# Side-chain replacements in a minibinder against a primase-like DNA-binding domain

The binder covers a mostly helical surface of a primase-like DNA-binding domain-containing protein from Bacillota. On this surface, a leucine and a tryptophan lie among charged side chains, most of them acidic. The binder is a 69-residue minibinder with two helices rich in arginine and lysine. All structures and binding effects described here are computed, and none has been measured in the laboratory.

Target sequence: MTLPDSVKTATEAYKRDSDKIALFFEDALEESPNSEVRTSEVYARYQRWCSANGCYSENARNFKQALTAIARVERKRPRSGGGMTTMLIGYKLTEEEFLLI

Starting binder sequence: HHHHERRRYLRRKIRILIRILRRLFRRLRRLRARQKADPSPELARKIRRVARKIKRYRRKLRRAIRELQ

Predicted complex (target, then binder):
Amino acid sequence: MTLPDSVKTATEAYKRDSDKIALFFEDALEESPNSEVRTSEVYARYQRWCSANGCYSENARNFKQALTAIARVERKRPRSGGGMTTMLIGYKLTEEEFLLI
Amino acid sequence: HHHHERRRYLRRKIRILIRILRRLFRRLRRLRARQKADPSPELARKIRRVARKIKRYRRKLRRAIRELQ
């Protein structure tokens, strides 16, 4: 069965956006079994990463959806304190480095 | 139309990969300097992780360049 060109184009755009988030994830996150980090913090890092690479960042909802497809994401109370929020489990953010121009 | 979008995507991906590799090479140089000055198993592990990352991203970059050609 052959999909219409418009549906095929939309599917490929979604795939390319997910590929970008996967590149970011591999670049900025490290496995750390006892670690957790707020997805809001991960998203803020992603926005800076996108800006530094001259590309558009997805909205928070789309980013979180893509992140959930890659890794374990849970709504819980963070060990660091505060109320219920969405946490990325088993990962930590790497040191943020200055970018070369 | 579809061809132009694919080429723009590939050019963007290549630009991103180059910037990532630049950061990783800089990090590797700094880690090696720290390891030389004050050796530790932790620094050795970080160096190996960064080196593996560089290998993976270089493969992605070569692949993307071939696809653009």
């Amino acid at each position: 069965m052959t999909l219409p060109d418009s549906v095929k184009t939309a599917t490929e755009a979604y795939k390319r956006d997910s590929d970008k988030i996967a590149l970011f994830f591999e670049d900025a996150l490290e496995e750390s079994p006892n670690s957790e980090v707020r997805t809001s913090e991960v998203y803020a890092r992603y926005q800076r990463w996108c800006s530094a690479n001259g590309c558009y960042s997805e909205n928070a909802r789309n980013f979180k959806q893509a992140l959930t497809a890659i890794a374990r994401v849970e709504r819980k109370r963070p060990r660091s304190g505060g109320g219920m929020t969405t946490m990325l489990i088993g990962y930590k953010l790497t040191e943020e480095e200055f970018l070369l121009i | 139309h579809h061809h132009h979008e694919r080429r723009r995507y590939l050019r963007r991906k290549i630009r991103i990969l180059i910037r990532i590799l630049r950061r990783l090479f800089r990090r590797l140089r700094r880690l090696r300097a720290r390891q030389k000055a004050d050796p530790s198993p932790e620094l050795a592990r970080k160096i190996r992780r960064v080196a593996r990352k560089i290998k993976r991203y270089r493969r992605k970059l070569r692949r993307a360049i071939r696809e653009l050609q």

In the starting model, the binder's first helix runs from target Glu12 and Arg16, past target Leu23 and Trp49, to target Glu95 and Glu97. Its second helix faces target Glu26, Asp27 and Glu30. Each variant is compared with its parent, the best design at that point. Residues belong to the binder unless marked as the target's.

## E5D/I16V

Predicted affinity falls sharply with E5D/I16V. In the parent's first helix, Glu5 only grazes target Arg16, while Ile16 packs against target Trp49 and Asn53. Both replacements shorten a side chain, and the variant yields no reliable binding pose. Valine may be too small to fill the space beside the tryptophan, but the two effects cannot be separated. The starting design remains the parent.

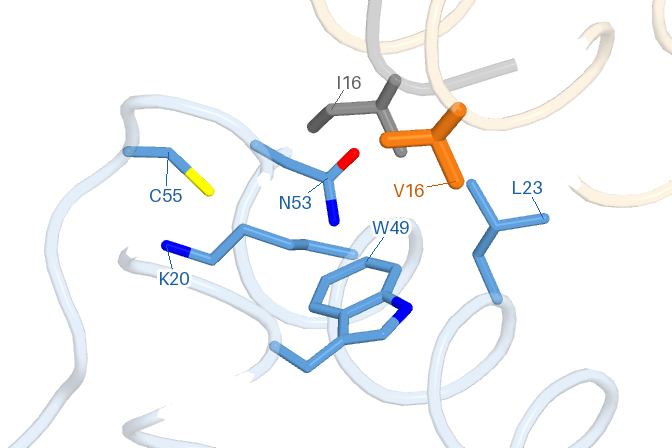
I16V near target Leu23, Trp49 and Asn53, with the old side chain in gray, the new one in orange and target residues in blue. Each close-up shows one of several predicted models, with close polar atoms joined by dashes; the description keeps to bonds found in a majority of the models.

## L17V

L17V, in the first helix, is predicted to be beneficial. Valine packs against target Leu23 as leucine did, so the smaller side chain preserves this nonpolar pairing. Elsewhere, Ile20 loses its contact with target Trp49. These changes do not explain the gain. The variant becomes the parent.

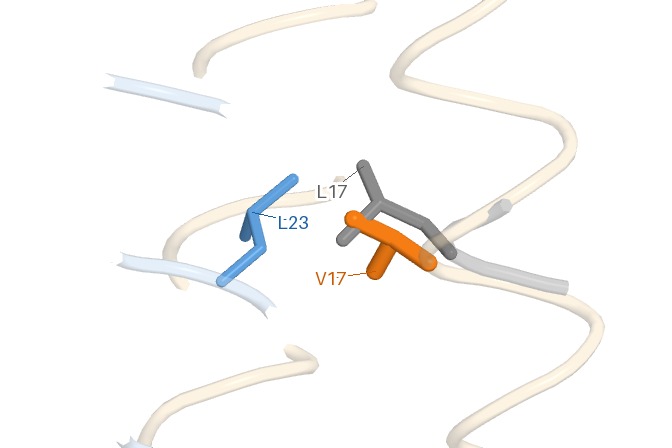
L17V beside target Leu23.

## I20L

One turn farther along the helix, I20L is predicted to weaken binding greatly. Ile20 rests against target Asp27, whereas leucine packs against target Trp49. Ile16 loses target Asn53, Tyr57 exchanges target Glu26 for Leu23, and His2 gains target Lys8. Leucine and isoleucine are the same size but branch differently, which suggests that shape matters here. The parent keeps Ile20.

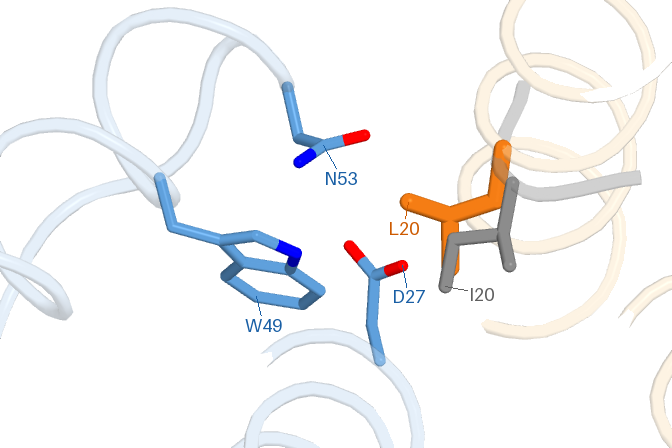
I20L with target Asp27, Trp49 and Asn53.

## R45H

R45H is predicted to be neutral. Neither side chain at this second-helix position makes a lasting contact with the target, consistent with the lack of effect. Tyr57 gains packing against target Leu23, and Arg27 loses a salt bridge to target Glu95. The parent is unchanged.

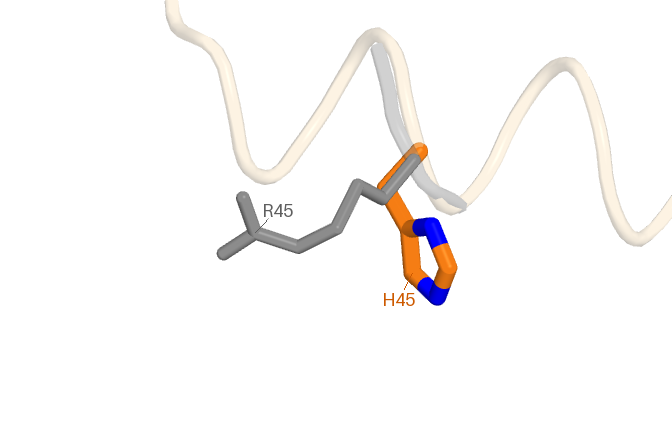
R45H, with no target residue near enough to be drawn.

## K13R/I16E

The pair K13R/I16E is predicted to be strongly deleterious, and no dependable pose is obtained. In this parent, Lys13 only brushes target Asp19 and Leu23, and Ile16 packs against target Trp49 and Asn53. Arginine preserves the charge at position 13, whereas glutamate brings a carboxylate to a nonpolar contact. The cost of burying that charge is a plausible cause, although neither replacement is isolated. Both are discarded.

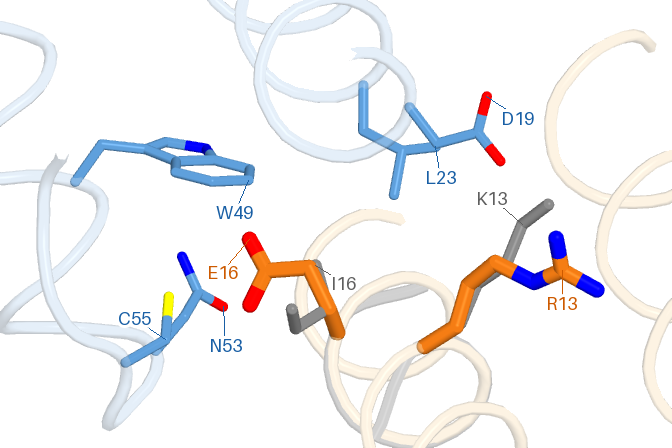
K13R/I16E laid onto the parent's pose, with target Asp19, Leu23, Trp49 and Asn53.

## R6D

Predicted affinity rises with R6D, a charge reversal early in the first helix. Arg6 has no stable target contact, but aspartate forms a salt bridge with target Arg16. Tyr9 gains packing against target Asp19 and a hydrogen bond to the backbone of target Lys20, and Lys13 now packs against target Leu23. The new ion pair probably helps seat this end of the helix, outweighing the like charge of nearby target Glu12. Asp6 is carried forward with Val17.

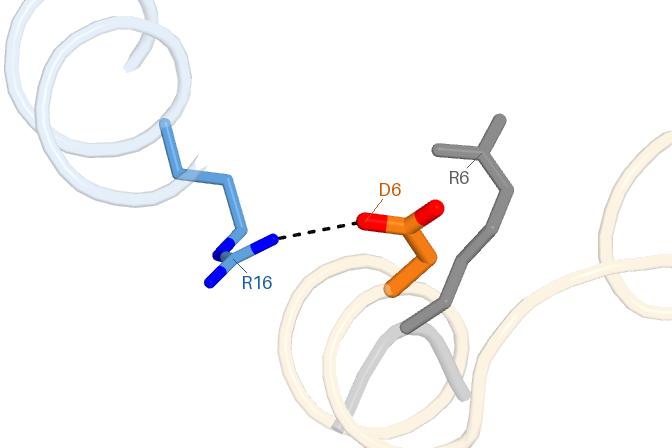
R6D beside target Arg16.

## K13L

K13L is predicted to weaken binding substantially. In the current parent, Lys13 forms a salt bridge with target Asp19 and packs against target Leu23. Leucine keeps only the packing, and Tyr9 loses its hydrogen bond to the target Lys20 backbone. Val17 and Tyr57 gain contacts with target Leu23, but this extra packing apparently cannot make up for the lost polar interactions. Lys13 is retained.

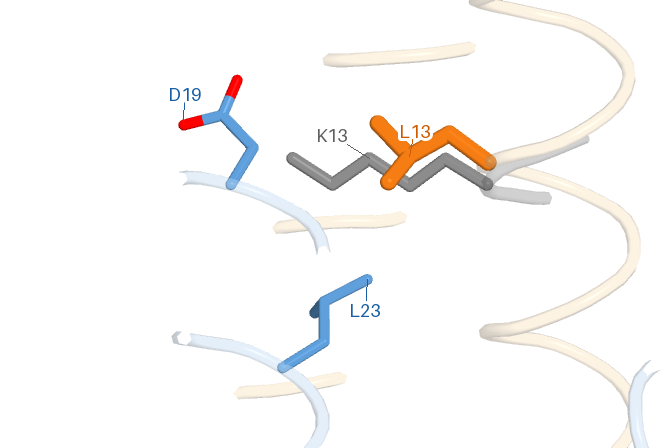
K13L with target Asp19 and Leu23.

## L24N/Y57F

With L24N/Y57F, predicted affinity falls. Leu24, in the first helix, has no persistent target contact, and asparagine only skims target Asp27. In the second helix, Tyr57 donates or accepts hydrogen bonds at the backbone of target Leu23 and Asp27. Phenylalanine lacks the hydroxyl for these, but keeps the packing against target Glu26 and Asp27 and adds target Leu23. Tyr9 and Lys53 each lose a hydrogen bond to the target backbone. The loss cannot be assigned to either replacement, and the variant is not kept.

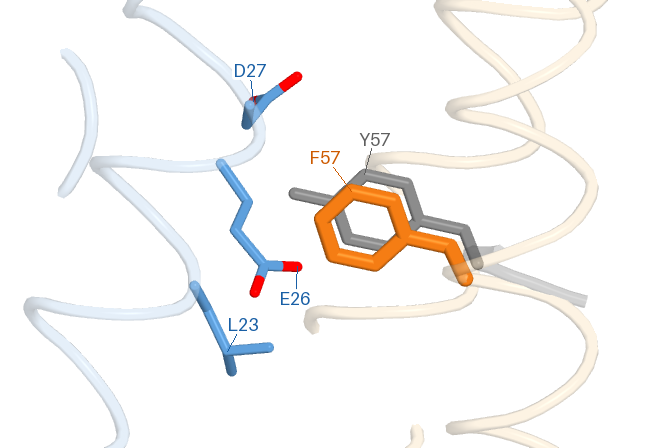
Y57F with target Leu23, Glu26 and Asp27.

## Y9A/I16L

Y9A/I16L is predicted to be deleterious. Tyr9 packs against target Arg16 and Asp19 and hydrogen-bonds to target Asp19 and the Lys20 backbone. Alanine keeps only the packing against target Arg16, and the neighboring Asp6 salt bridge disappears. Leu16 preserves isoleucine's contacts with target Trp49 and Asn53 and adds target Leu23. The contacts point to the missing tyrosine as the likelier cause, though this pair alone cannot establish it. The parent stands.

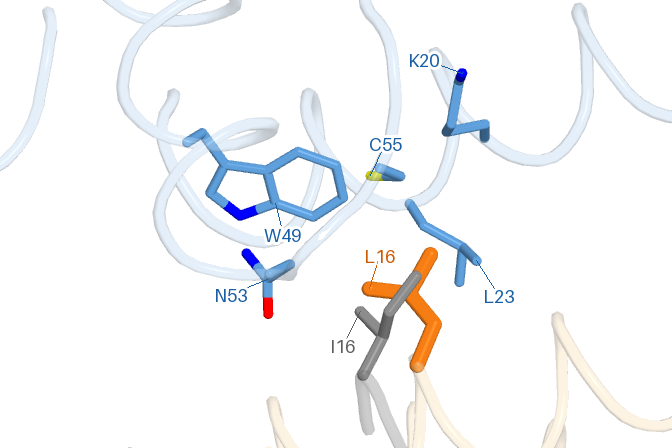
I16L with target Lys20, Leu23, Trp49, Asn53 and Cys55.

## R27A

Predicted affinity drops when R27A truncates an arginine late in the first helix. Arg27 lies at the fringe of target Glu95 and Glu97, and alanine makes no lasting contact. The hydrogen bond from Tyr9 to the target backbone is also lost. Even a loosely placed positive charge may be attracted to this acidic segment. Arg27 stays.

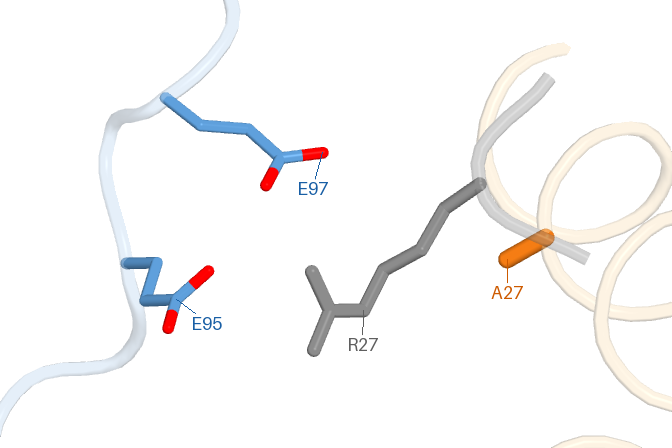
R27A near target Glu95 and Glu97.

## R56K

R56K conserves charge in the second helix, yet is predicted to be strongly deleterious. Arg56 forms a salt bridge with target Glu26, while lysine makes no stable target contact. Lys53 loses its packing against target Asp27 and its hydrogen bond to the target Glu26 backbone, and Tyr9 also loses its backbone bond. Arginine's longer reach and broader charged group may help position this helix. The replacement is rejected.

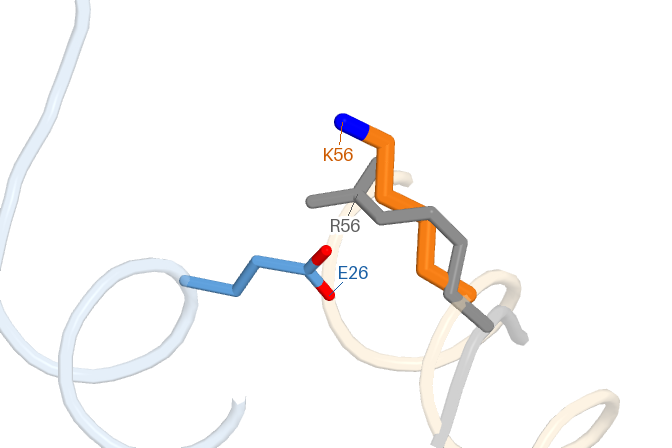
R56K near target Glu26.

## R45H/Y57F

Together, R45H/Y57F are predicted to strengthen binding. Position 45 again stays clear of the target. Phe57 gives up tyrosine's backbone hydrogen bonds and packs against target Leu23, Glu26 and Asp27. Ile16 and Val17 also gain target Leu23, while Lys13 loses that contact and Lys53 loses a backbone hydrogen bond.

Closer nonpolar packing around target Leu23 may explain the gain. R45H alone is predicted to be neutral in an earlier parent, which points to Phe57 here and to Asn24 as the liability in L24N/Y57F, but Y57F is never tested alone. Both replacements join Asp6 and Val17 in the new parent.

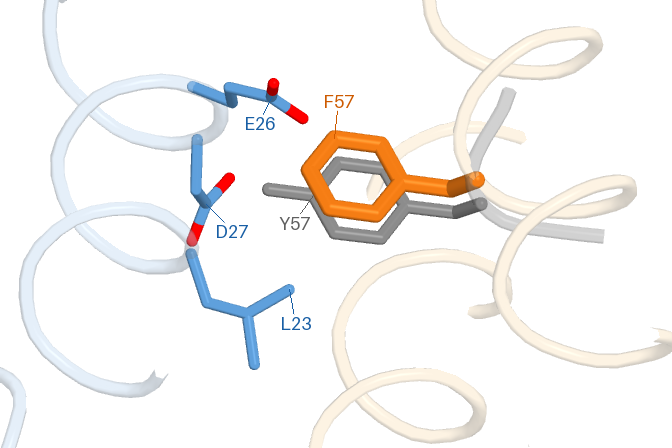
Y57F against target Leu23, Glu26 and Asp27.

## R27A

In the new parent, R27A is again predicted to weaken binding. Arg27 now has no steady partner, whereas alanine packs against target Phe98. However, Ile16 and Phe57 lose target Leu23, and Tyr9 loses its backbone hydrogen bond. No direct arginine contact accounts for the result, though longer-range attraction to the acidic surface would fit both parents. Arg27 is kept.

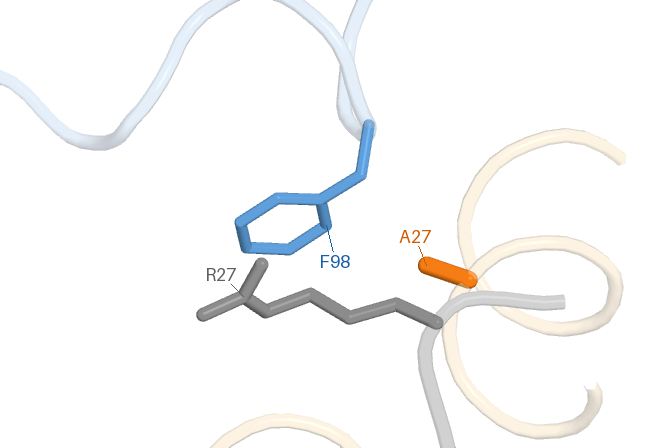
R27A beside target Phe98.

## K13L

Predicted affinity also falls when K13L is made in this parent. The salt bridge to target Asp19 is lost, and leucine only grazes target Leu23. Ile16 loses target Leu23, Ile20 gains target Trp49, and Arg19 moves its backbone hydrogen bond from target Ala52 to Asn53. The missing ion pair and the lost Tyr9 backbone bond are common to both K13L variants, supporting a role for charge at this position. The parent is unchanged.

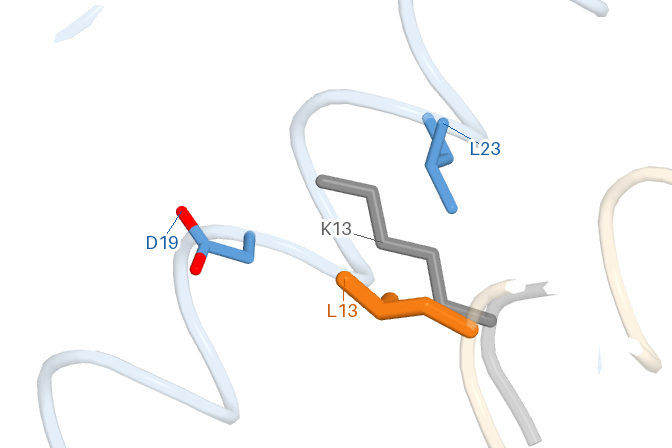
K13L near target Asp19 and Leu23.

## R56K

Repeating R56K produces another large fall in predicted affinity. This time neither arginine nor lysine holds a stable target contact, yet the pose shifts and Lys53 again loses its packing against target Asp27. The earlier salt bridge therefore cannot be the whole explanation. Arg56 may support the seating of the second helix in a way the contacts do not reveal, and it is retained.

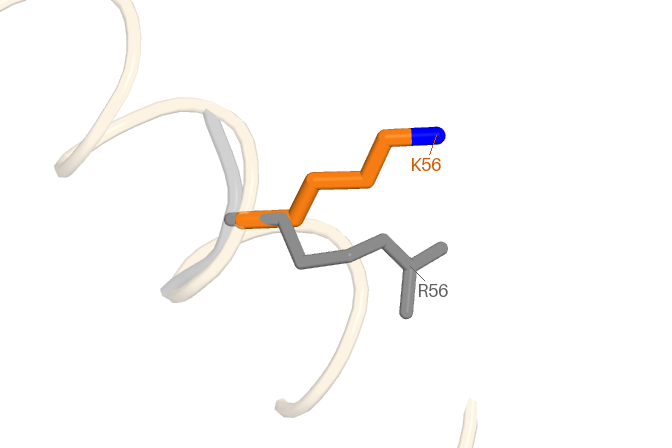
R56K with the parent binder laid onto the variant's pose, and no target residue near enough to be drawn.

## K60S

K60S, in the second helix, is predicted to be deleterious. Lys60 lays its aliphatic chain against target Leu23 and pairs its amine with target Glu26. Serine is short and uncharged, and only brushes the leucine. Arg56 gains packing against target Glu26, but Ile16 loses target Leu23 and Tyr9 loses its backbone bond. The position appears to need both length and charge, and Lys60 stays.

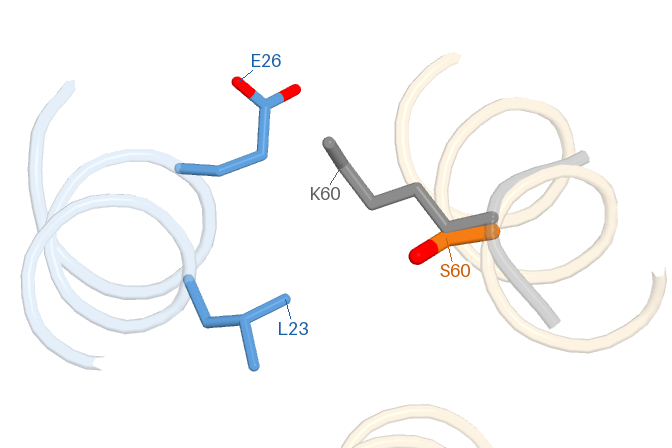
K60S with target Leu23 and Glu26.

## R12E

The charge reversal R12E is predicted to weaken binding. Arg12, in the first helix, packs against Cys55 in a target loop, which glutamate scarcely reaches. Arg19 loses its hydrogen bond to target Asn53, Ile16 loses target Leu23, and Tyr9 loses its backbone bond. Either the shorter chain or its negative charge, facing a largely acidic target, could be responsible. The variant is set aside.

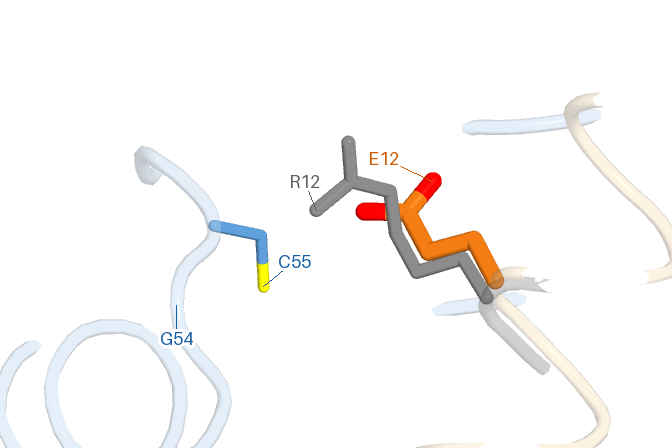
R12E near target Gly54 and Cys55.

## I16L

On its own, I16L is predicted to be neutral. Leucine packs against target Leu23, Trp49 and Asn53, just as isoleucine does. Ile20 moves from target Asp27 to Trp49 and Lys46 gains a salt bridge to target Glu95, while Tyr9 and Arg19 each lose a hydrogen bond. Either nonpolar side chain seems to fill the site, which suggests that Y9A drives the loss in Y9A/I16L, although the parents differ. Ile16 is kept.

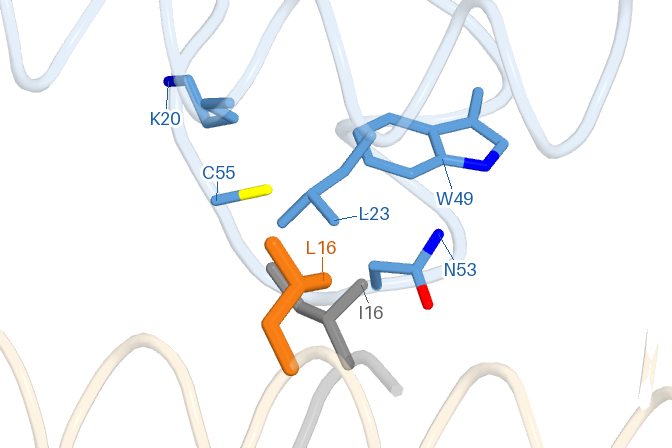
I16L with target Leu23, Trp49 and Asn53.

## K13L/L24N

Predicted affinity falls steeply with K13L/L24N. Leu13 again gives up the salt bridge to target Asp19 and only grazes target Leu23, while neither side chain at position 24 holds a target contact. The pose shifts, and Tyr9 and Arg19 lose hydrogen bonds. The fall exceeds that for K13L alone in this parent, so L24N appears to add a cost, perhaps because asparagine is less suited to a helix. Neither replacement is adopted.

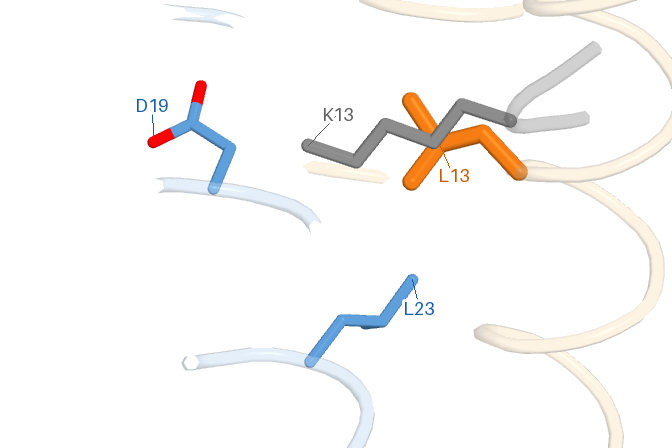
K13L with target Asp19 and Leu23.

## The best design and what the target favors

The best design carries R6D/L17V/R45H/Y57F. It has a confidently modelled interface and much higher predicted affinity than the starting binder.

Final binder sequence: HHHHEDRRYLRRKIRIVIRILRRLFRRLRRLRARQKADPSPELAHKIRRVARKIKRFRRKLRRAIRELQ

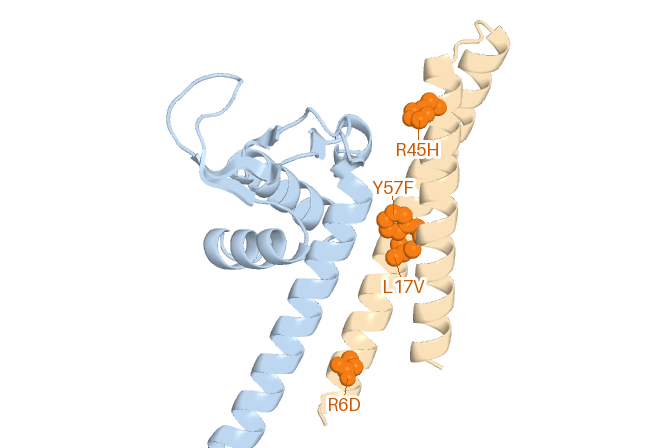
The final complex, with the target in pale blue, the binder in pale orange and side chains that differ from the start as orange spheres.

The predictions favor a well-fitted nonpolar center. Target Leu23 is covered by Ile16, Val17, Phe57 and the chain of Lys60. Position 16 also meets target Trp49 and accepts isoleucine or leucine, whereas valine and glutamate appear only in double variants with no reliable pose. Valine is preferred to leucine at 17, and isoleucine to leucine at 20. Phenylalanine is favored at 57, at least alongside His45.

Around this center, the predictions favor charges matched to their neighbors: Asp6 for target Arg16, Lys13 for target Asp19 and Lys60 for target Glu26. Tyr9 supplies both packing and hydrogen bonds near target Asp19. Arg19, Arg23, Arg49 and Lys53 add polar contacts, but are not varied. Arginine is preferred at 12, 27 and 56, even where it has no fixed partner.

The changes to avoid, according to these predictions, are removing or reversing the tested positive charges at 12, 13, 27 and 60, substituting lysine for Arg56, and probably truncating Tyr9 or placing asparagine at 24.